Changing an antibody against chorismate mutase, one trial at a time

What is the target, and how does the starting design sit on it? The target is chorismate mutase from Alphaproteobacteria, and the binder is an antibody Fv, a heavy and a light variable domain. The binding outcomes here are predictions, and the complexes they rest on are computer models too; nothing has been measured. Binder residues carry the prefix H: (heavy) or L: (light), target residues carry none, and numbering runs sequentially along each chain.

Target sequence: MTSYKPAQDCNSMAELRLEIDAIDMALVDLLARRAGYIDRAVDLKPTEGLPARIPARVNEVLANVSKRAAESGLDPQLAETLWTELIEWSIQRESDTLGG

Starting design: VH: EVQLQQSGPELVKPGASVKISCKASGYIFTYDDIHWVKQSHGKSLEWVGYTDRVTGHKGYNQKFKSKATLTLDNSSRTAYMELRSLTSEDSAVYYCVRGVDDGDKANYFYWGQGTTLTVSS VL: DIKMTQSPSSMYASLGERVTITCKASQGIYDYLSWFQQKPGKSPKTLIYRASNLADGVPSRFSGSGSGQDYSLTISSLEYEDMGIYYCLQALTDTATFGAGTKLELK

Predicted starting complex, target first:
Amino acid sequence: MTSYKPAQDCNSMAELRLEIDAIDMALVDLLARRAGYIDRAVDLKPTEGLPARIPARVNEVLANVSKRAAESGLDPQLAETLWTELIEWSIQRESDTLGG
Amino acid sequence: EVQLQQSGPELVKPGASVKISCKASGYIFTYDDIHWVKQSHGKSLEWVGYTDRVTGHKGYNQKFKSKATLTLDNSSRTAYMELRSLTSEDSAVYYCVRGVDDGDKANYFYWGQGTTLTVSS
Amino acid sequence: DIKMTQSPSSMYASLGERVTITCKASQGIYDYLSWFQQKPGKSPKTLIYRASNLADGVPSRFSGSGSGQDYSLTISSLEYEDMGIYYCLQALTDTATFGAGTKLELK
């Protein structure tokens, strides 16, 4: 599962759905890893005096993923929507622990 | 390039409400926070609050939390601050301030021209 | 809320003099600090962003420095047009705060 059949080489919906399902599983694994780093941030931010929400960092993350989306051929608006949800979830998770 | 145009001066009676607008123009694909700042005549700047344009998150100075309501209209790139139950203490110049990230600058602040509010009987 | 203590509240300086204005935050703010200049009857203007970066169109005689809790704005050689009020702002948190301002007057 380190390589996926190119979309143009899928010759049926059954083949295509297998590749989409495999990608979705890999995406969930990456999101779980990302959540692990958010949980680690809960431990680190108090030692550095950082709040759960840093307004400038929110803007920076959105700008970074939007730029990467454009470079990769993904609609930047989709990336913005997805990362808005991820960022807000992450801040809420940190705030629930940090009291922020 | 990035320009902030605020609505014109307001003269209003005590007890009324007013809604001040701030429209951004110029290069548009940026991530930004819209801040509002109060300055009474001859006084320091006071931060009122902000809205993150993309996420919709808002932060308020506690002093203004019952006075001001911040809203956005993303389709027109216009931010609004509504001030309610006006008194003479609300007479001031109000600035909108846009903190942007455009790839070269991080958290770079652009200032509007100010809107003068006079609350008088 | 993060308190910003700006010093001095006012000062007199001569043309050509080196001027330093300071802001101290009640906690570390990780360079999320801006400096602004306001001339009478005008909107504030950004001088410095992220503690040390010079804003567009600002003369090179202006510089920002500092880290942690302690930040400074320096004018290397004062000019007449530099008279006005200077403010710092922290925006680390979602409740940003200004310093009280420094009025800079010609001696």

The modelled site is a helical surface with a loop beside it. On the heavy chain, H:Y31 in CDR-H1 lies against N59, L62, A63, S66 and E80, with hydrogen bonds to S66 and E80. In CDR-H2, H:Y50 touches P55, H:V54 meets L62 and E80, H:T55 contacts T84 and E88 and hydrogen-bonds to E88, and H:H57 contacts and hydrogen-bonds to R53. H:N107 in CDR-H3 rests on A56. The light chain covers the loop: L:Q27 hydrogen-bonds to the backbone of G49, L:Y30 does the same at E48 while touching E48 and L50, L:Y32 covers I54 and A56, L:L92 sits on P51 and I54, and L:D94 lies against R53.

Could I trouble you to assess whether H:G99M with L:L92V turns this binder into a better or a worse binder? A much worse binder, by prediction, so the starting design remains the working design. H:G99, in CDR-H3, only grazes N59, while L:L92, in CDR-L3, covers P51 and I54. With both substitutions the model no longer places the binder reliably. Methionine is far bulkier than glycine and valine is smaller than leucine, so crowding or a poorer fit may be involved, but the pair cannot be separated.

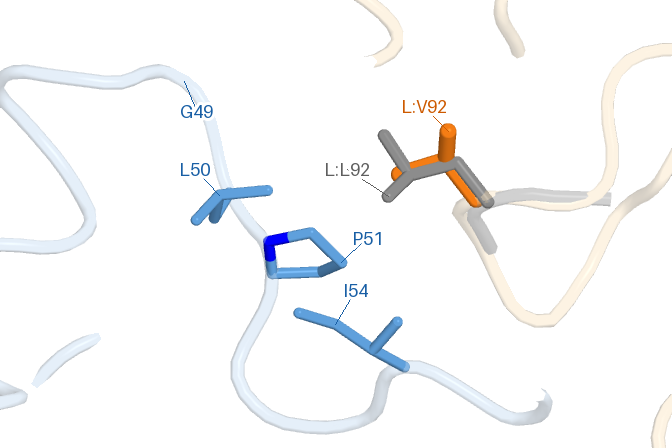
Close-up of L:L92V beside target residues G49, L50, P51 and I54, with the old side chain gray, the new one orange and the target's residues blue. The close-ups each come from a single predicted structure, whose polar contacts are dashed; a bond that most other predictions lack is treated as absent in the text.

Quick sanity check on H:Y31L: gain, loss, or wash? A large predicted loss, and the substitution is dropped. H:Y31 reaches five target residues from CDR-H1 and hydrogen-bonds to S66 and E80. Leucine leaves the variant without a dependable modelled pose. It is greasy but has neither an aromatic ring nor a hydroxyl, which probably suits this mixed patch poorly.

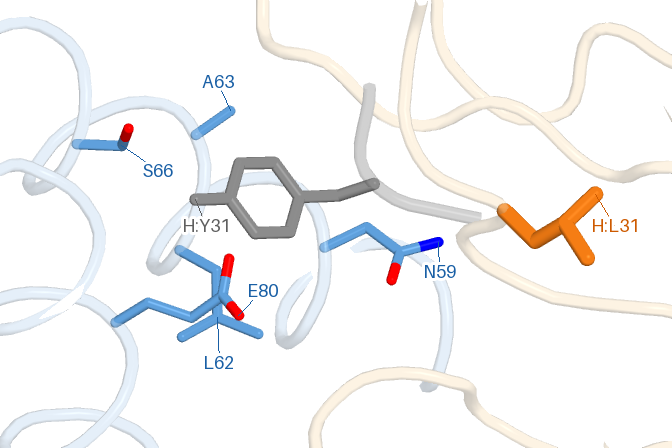
Close-up of H:Y31L, laid onto the earlier design's pose, with target residues N59, L62, A63, S66 and E80.

Should H:H57K with L:A91L be avoided? Yes, predicted binding drops sharply, and the working design stays as it was. H:H57, in CDR-H2, contacts R53 and hydrogen-bonds to it; L:A91, in CDR-L3, makes only slight contact with P55. Neither new residue can be placed with confidence. Lysine would put a positive charge near the positive R53, a plausible source of repulsion, though the larger L:L91 may share the blame.

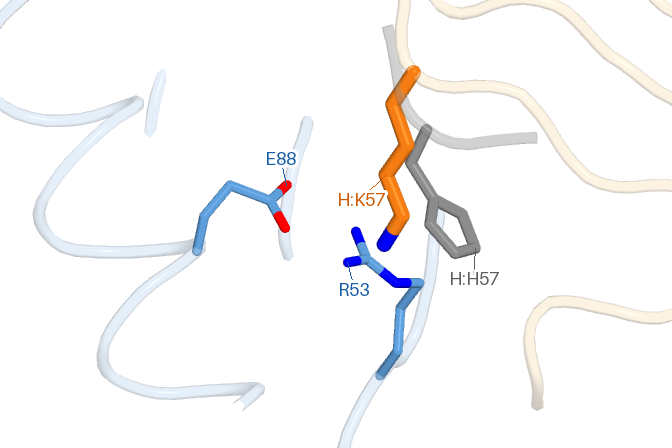
Close-up of H:H57K, laid onto the earlier design's pose, with target residues R53 and E88.

Could I trouble you to assess whether H:D33T with L:Y30H turns this binder into a better or a worse binder? A better binder, according to the prediction, and both substitutions enter the working design. H:D33, in CDR-H1, lightly touches P55 and N59; H:T33 keeps only the light touch on N59. L:H30, in CDR-L1, preserves the tyrosine's contacts with E48 and L50 and its hydrogen bond to the backbone of E48. Elsewhere, the backbone of H:D32 and the side chain of H:D52 now hydrogen-bond to N59, and H:D101 settles against A56. These new contacts may explain the gain, but not which substitution brings it.

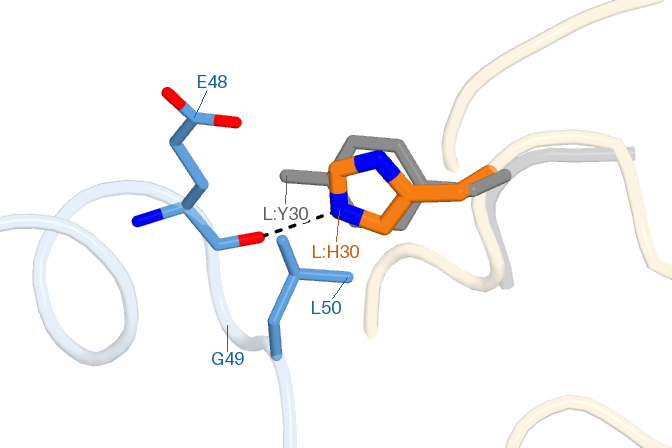
Close-up of L:Y30H with target residues E48, G49 and L50.

Quick sanity check on H:T55V with L:L92I: gain, loss, or wash? A predicted loss, so neither is kept. H:T55, which by now touches only T84, gives way to a valine that touches E88 instead. L:I92 still covers P51 and I54. Two contacts vanish elsewhere: the hydrogen bond from the backbone of H:D32 to N59, and L:D94 against R53. Valine cannot offer threonine's hydroxyl beside the polar T84 and E88, which may matter, but the two changes are not isolated.

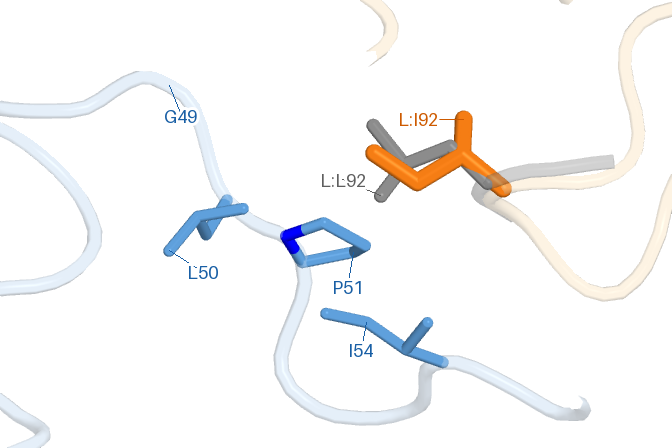
Close-up of L:L92I with target residues G49, L50, P51 and I54.

Should H:D52N with H:G56R be avoided? No, the pair is predicted to boost binding, and both join the working design. Both positions are in CDR-H2. H:N52 keeps the hydrogen bond that H:D52 made to N59, and neither H:G56 nor H:R56 has a steady partner on the target. The listed contacts therefore do not explain the improvement, and the credit cannot be divided.

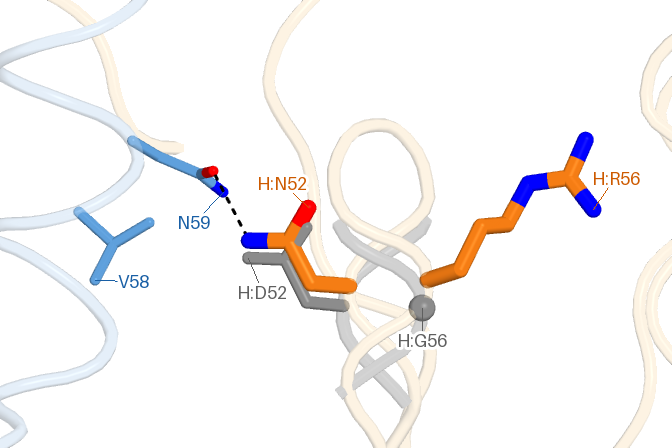
Close-up of H:D52N and H:G56R with target residues V58 and N59.

Could I trouble you to assess whether H:H57N with L:H30R turns this binder into a better or a worse binder? A far worse binder, the prediction says, and the working design is unchanged. H:N57 retains both the contact and the hydrogen bond to R53. L:R30 exchanges the hydrogen bond to the backbone of E48 for a salt bridge with E48, and still touches L50. On paper that looks healthy, so the contacts do not account for the drop.

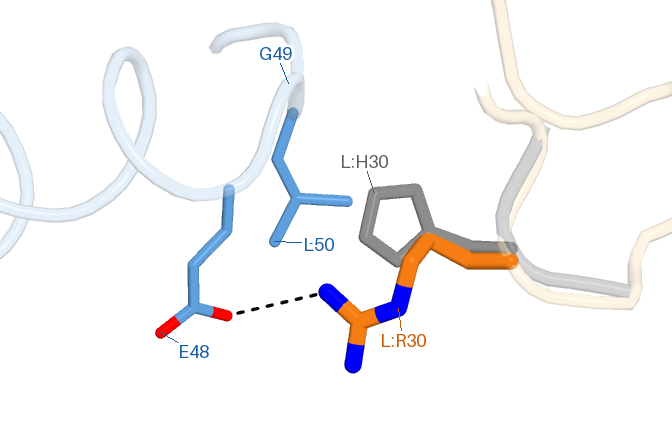
Close-up of L:H30R with target residues E48, G49 and L50.

Quick sanity check on H:Y31R with H:D101V: gain, loss, or wash? A loss, as predicted, and the pair is set aside. H:R31 forms a salt bridge with E80 and keeps a hydrogen bond to S66, but gives up its contact with N59 and its packing against S66. H:V101, in CDR-H3, leaves A56, stays on N59 and adds E60 and A63, while H:N107 takes up A56. Perhaps the added charge does not make up for the lost aromatic surface, though H:D101V could contribute.

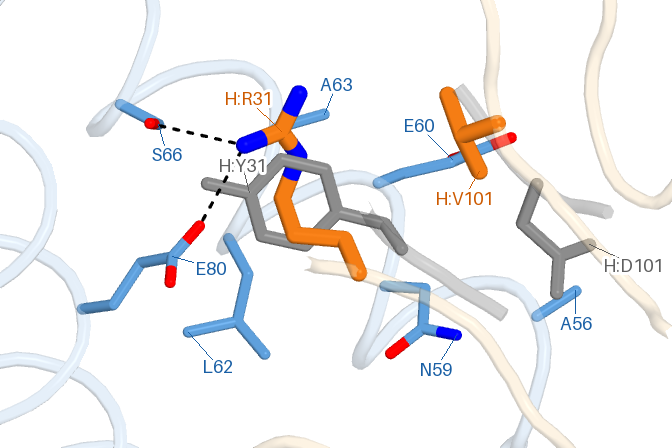
Close-up of H:Y31R and H:D101V with target residues A56, N59, E60, L62, A63, S66 and E80.

Should H:D101I with L:G28L be avoided? Not necessarily; the prediction is neutral, and the working design is retained. H:I101 stays against N59 but leaves A56, which H:N107 then covers. L:L28, in CDR-L1, adds a faint touch on E48 to the one L:G28 already has on G49. The replacement contact at A56 may offset the lost one.

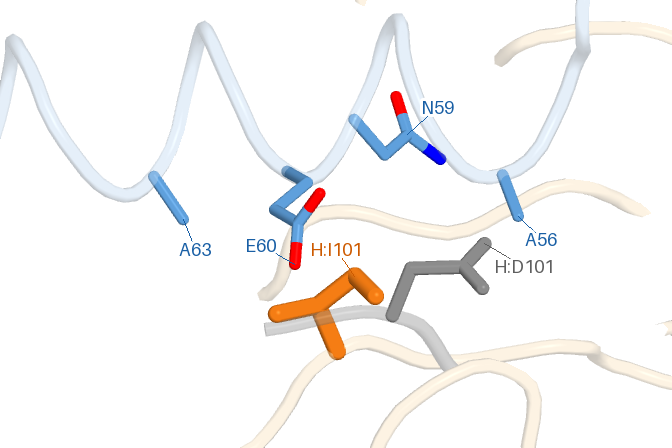
Close-up of H:D101I with target residues A56, N59, E60 and A63.

Could I trouble you to assess whether H:Y31H turns this binder into a better or a worse binder? Neither; it is expected to stay comparable, and H:Y31 is kept. Histidine still lies against N59, L62, A63 and E80 and hydrogen-bonds to E80, losing only the contacts with S66. It is both aromatic and polar, like tyrosine, which may be why it is tolerated here.

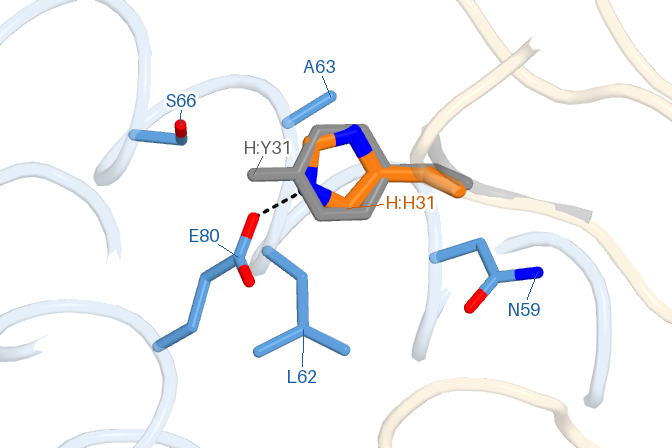
Close-up of H:Y31H with target residues N59, L62, A63, S66 and E80.

Quick sanity check on H:Y50P with H:D101E: gain, loss, or wash? A heavy loss in the prediction, so the working design stands. H:Y50, in CDR-H2, rests on P55, and H:D101 on A56 and N59. After the change, neither position has a pose worth trusting. Proline is rigid and lacks tyrosine's broad ring, a likely handicap, but the longer acid at position 101 changes at the same time.

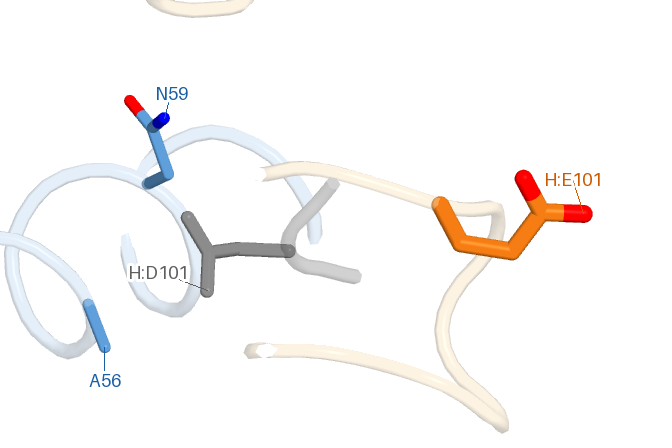
Close-up of H:D101E, laid onto the earlier design's pose, with target residues A56 and N59.

Should H:Y31F with H:N52D be avoided? Yes, binding is predicted to drop, and neither substitution is carried forward. H:F31 touches the same five residues as tyrosine but loses the hydrogen bonds to S66 and E80. H:D52 keeps its hydrogen bond to N59. The missing hydroxyl is a reasonable suspect, though the restored negative charge at position 52 may also count.

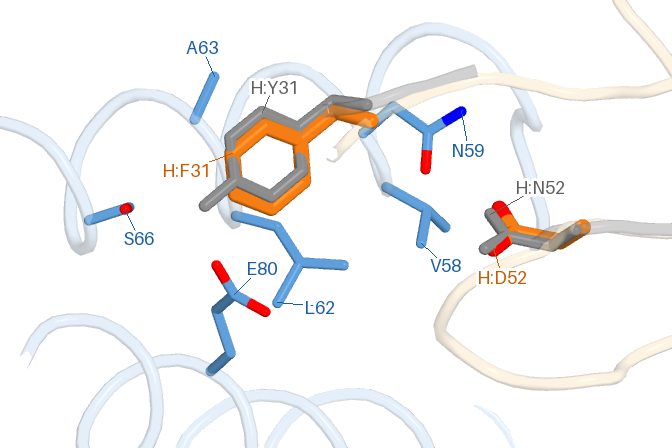
Close-up of H:Y31F and H:N52D with target residues V58, N59, L62, A63, S66 and E80.

Could I trouble you to assess whether H:T55I with L:L92D turns this binder into a better or a worse binder? A much worse one, on the prediction, and the working design does not change. H:T55 touches T84, and L:L92 covers P51 and I54; the model cannot settle on a pose once both are replaced. A charged aspartate is a poor match for greasy P51 and I54, which may weigh heavily, but H:T55I cannot be cleared.

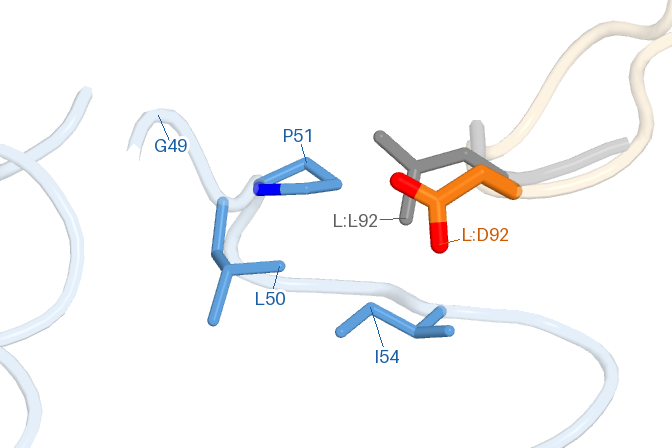
Close-up of L:L92D, laid onto the earlier design's pose, with target residues G49, L50, P51 and I54.

Quick sanity check on H:T33N: gain, loss, or wash? A predicted gain, and H:N33 enters the working design. Where H:T33 only brushes N59, the asparagine side chain hydrogen-bonds to the backbone of P55. H:D101 also gains a hydrogen bond to N59. As the only substitution made, it earns the credit, and its polar amide probably suits the exposed backbone.

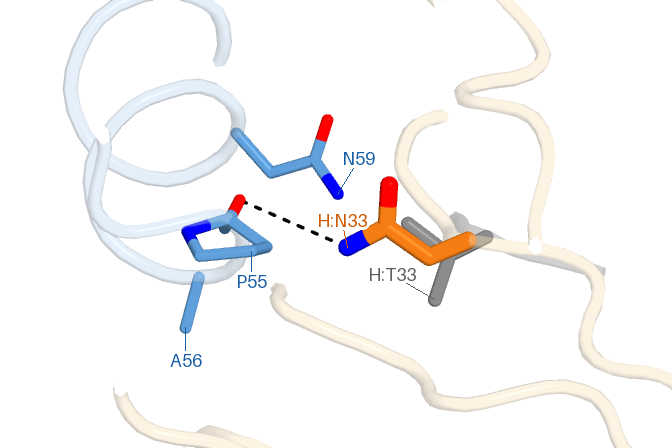
Close-up of H:T33N with target residues P55, A56 and N59.

Should H:N33V with L:L92W be avoided? Yes, predicted binding falls steeply, and H:N33 and L:L92 both stay. Valine cannot make the side-chain hydrogen bond that H:N33 makes to the backbone of P55, and tryptophan is much larger than the leucine covering P51 and I54. Either could be at fault, since the resulting pose is too uncertain to read.

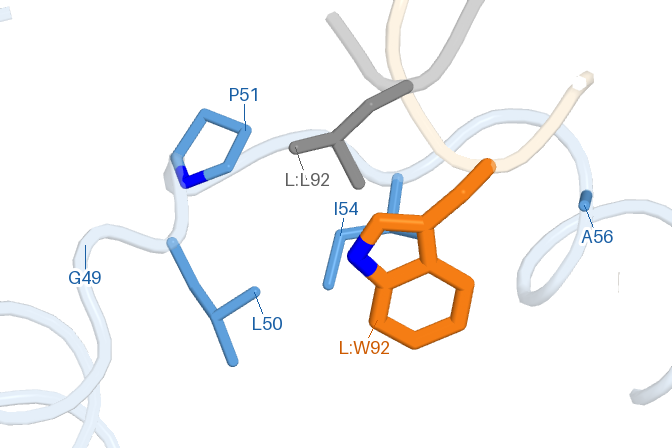
Close-up of L:L92W with target residues G49, L50, P51, I54 and A56.

Which design comes out best? The one carrying H:D33N, H:D52N, H:G56R and L:Y30H, predicted to be far better than the start, with moderate confidence in its modelled interface.

Final design: VH: EVQLQQSGPELVKPGASVKISCKASGYIFTYDNIHWVKQSHGKSLEWVGYTNRVTRHKGYNQKFKSKATLTLDNSSRTAYMELRSLTSEDSAVYYCVRGVDDGDKANYFYWGQGTTLTVSS VL: DIKMTQSPSSMYASLGERVTITCKASQGIHDYLSWFQQKPGKSPKTLIYRASNLADGVPSRFSGSGSGQDYSLTISSLEYEDMGIYYCLQALTDTATFGAGTKLELK

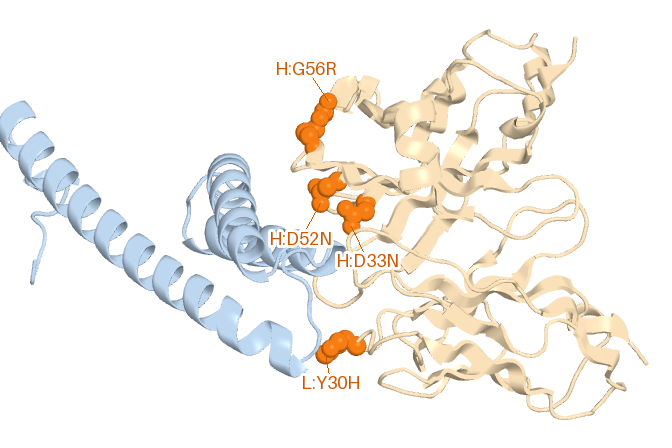
The whole final complex, with the target pale blue, the binder pale orange and the side chains that differ from the start shown as orange spheres.

What does this target want from a binder? At position H:31, the predictions favor an aromatic side chain that can also hydrogen-bond: tyrosine or histidine serves, leucine alone fails badly, and arginine and phenylalanine fare worse in pairs. At H:33 they favor asparagine, which reaches the backbone of P55. At H:52, asparagine keeps the link to N59, and the pairs suggest, without proving, that it is preferable to aspartate.

The remaining lessons are less certain, because the substitutions came in pairs. Leucine at L:92 suits P51 and I54, and every pair replacing it, whether with valine, isoleucine, aspartate or tryptophan, is predicted to do worse. Threonine at H:55, tyrosine at H:50 and histidine at H:57 are also best left alone. At L:30, histidine works and arginine is suspect despite its salt bridge to E48. H:D101 looks more flexible, since isoleucine is tolerated in one pair. Above all, the predictions advise against trading a well-fitted side chain for extra charge or bulk: a new salt bridge did not rescue either pair that formed one.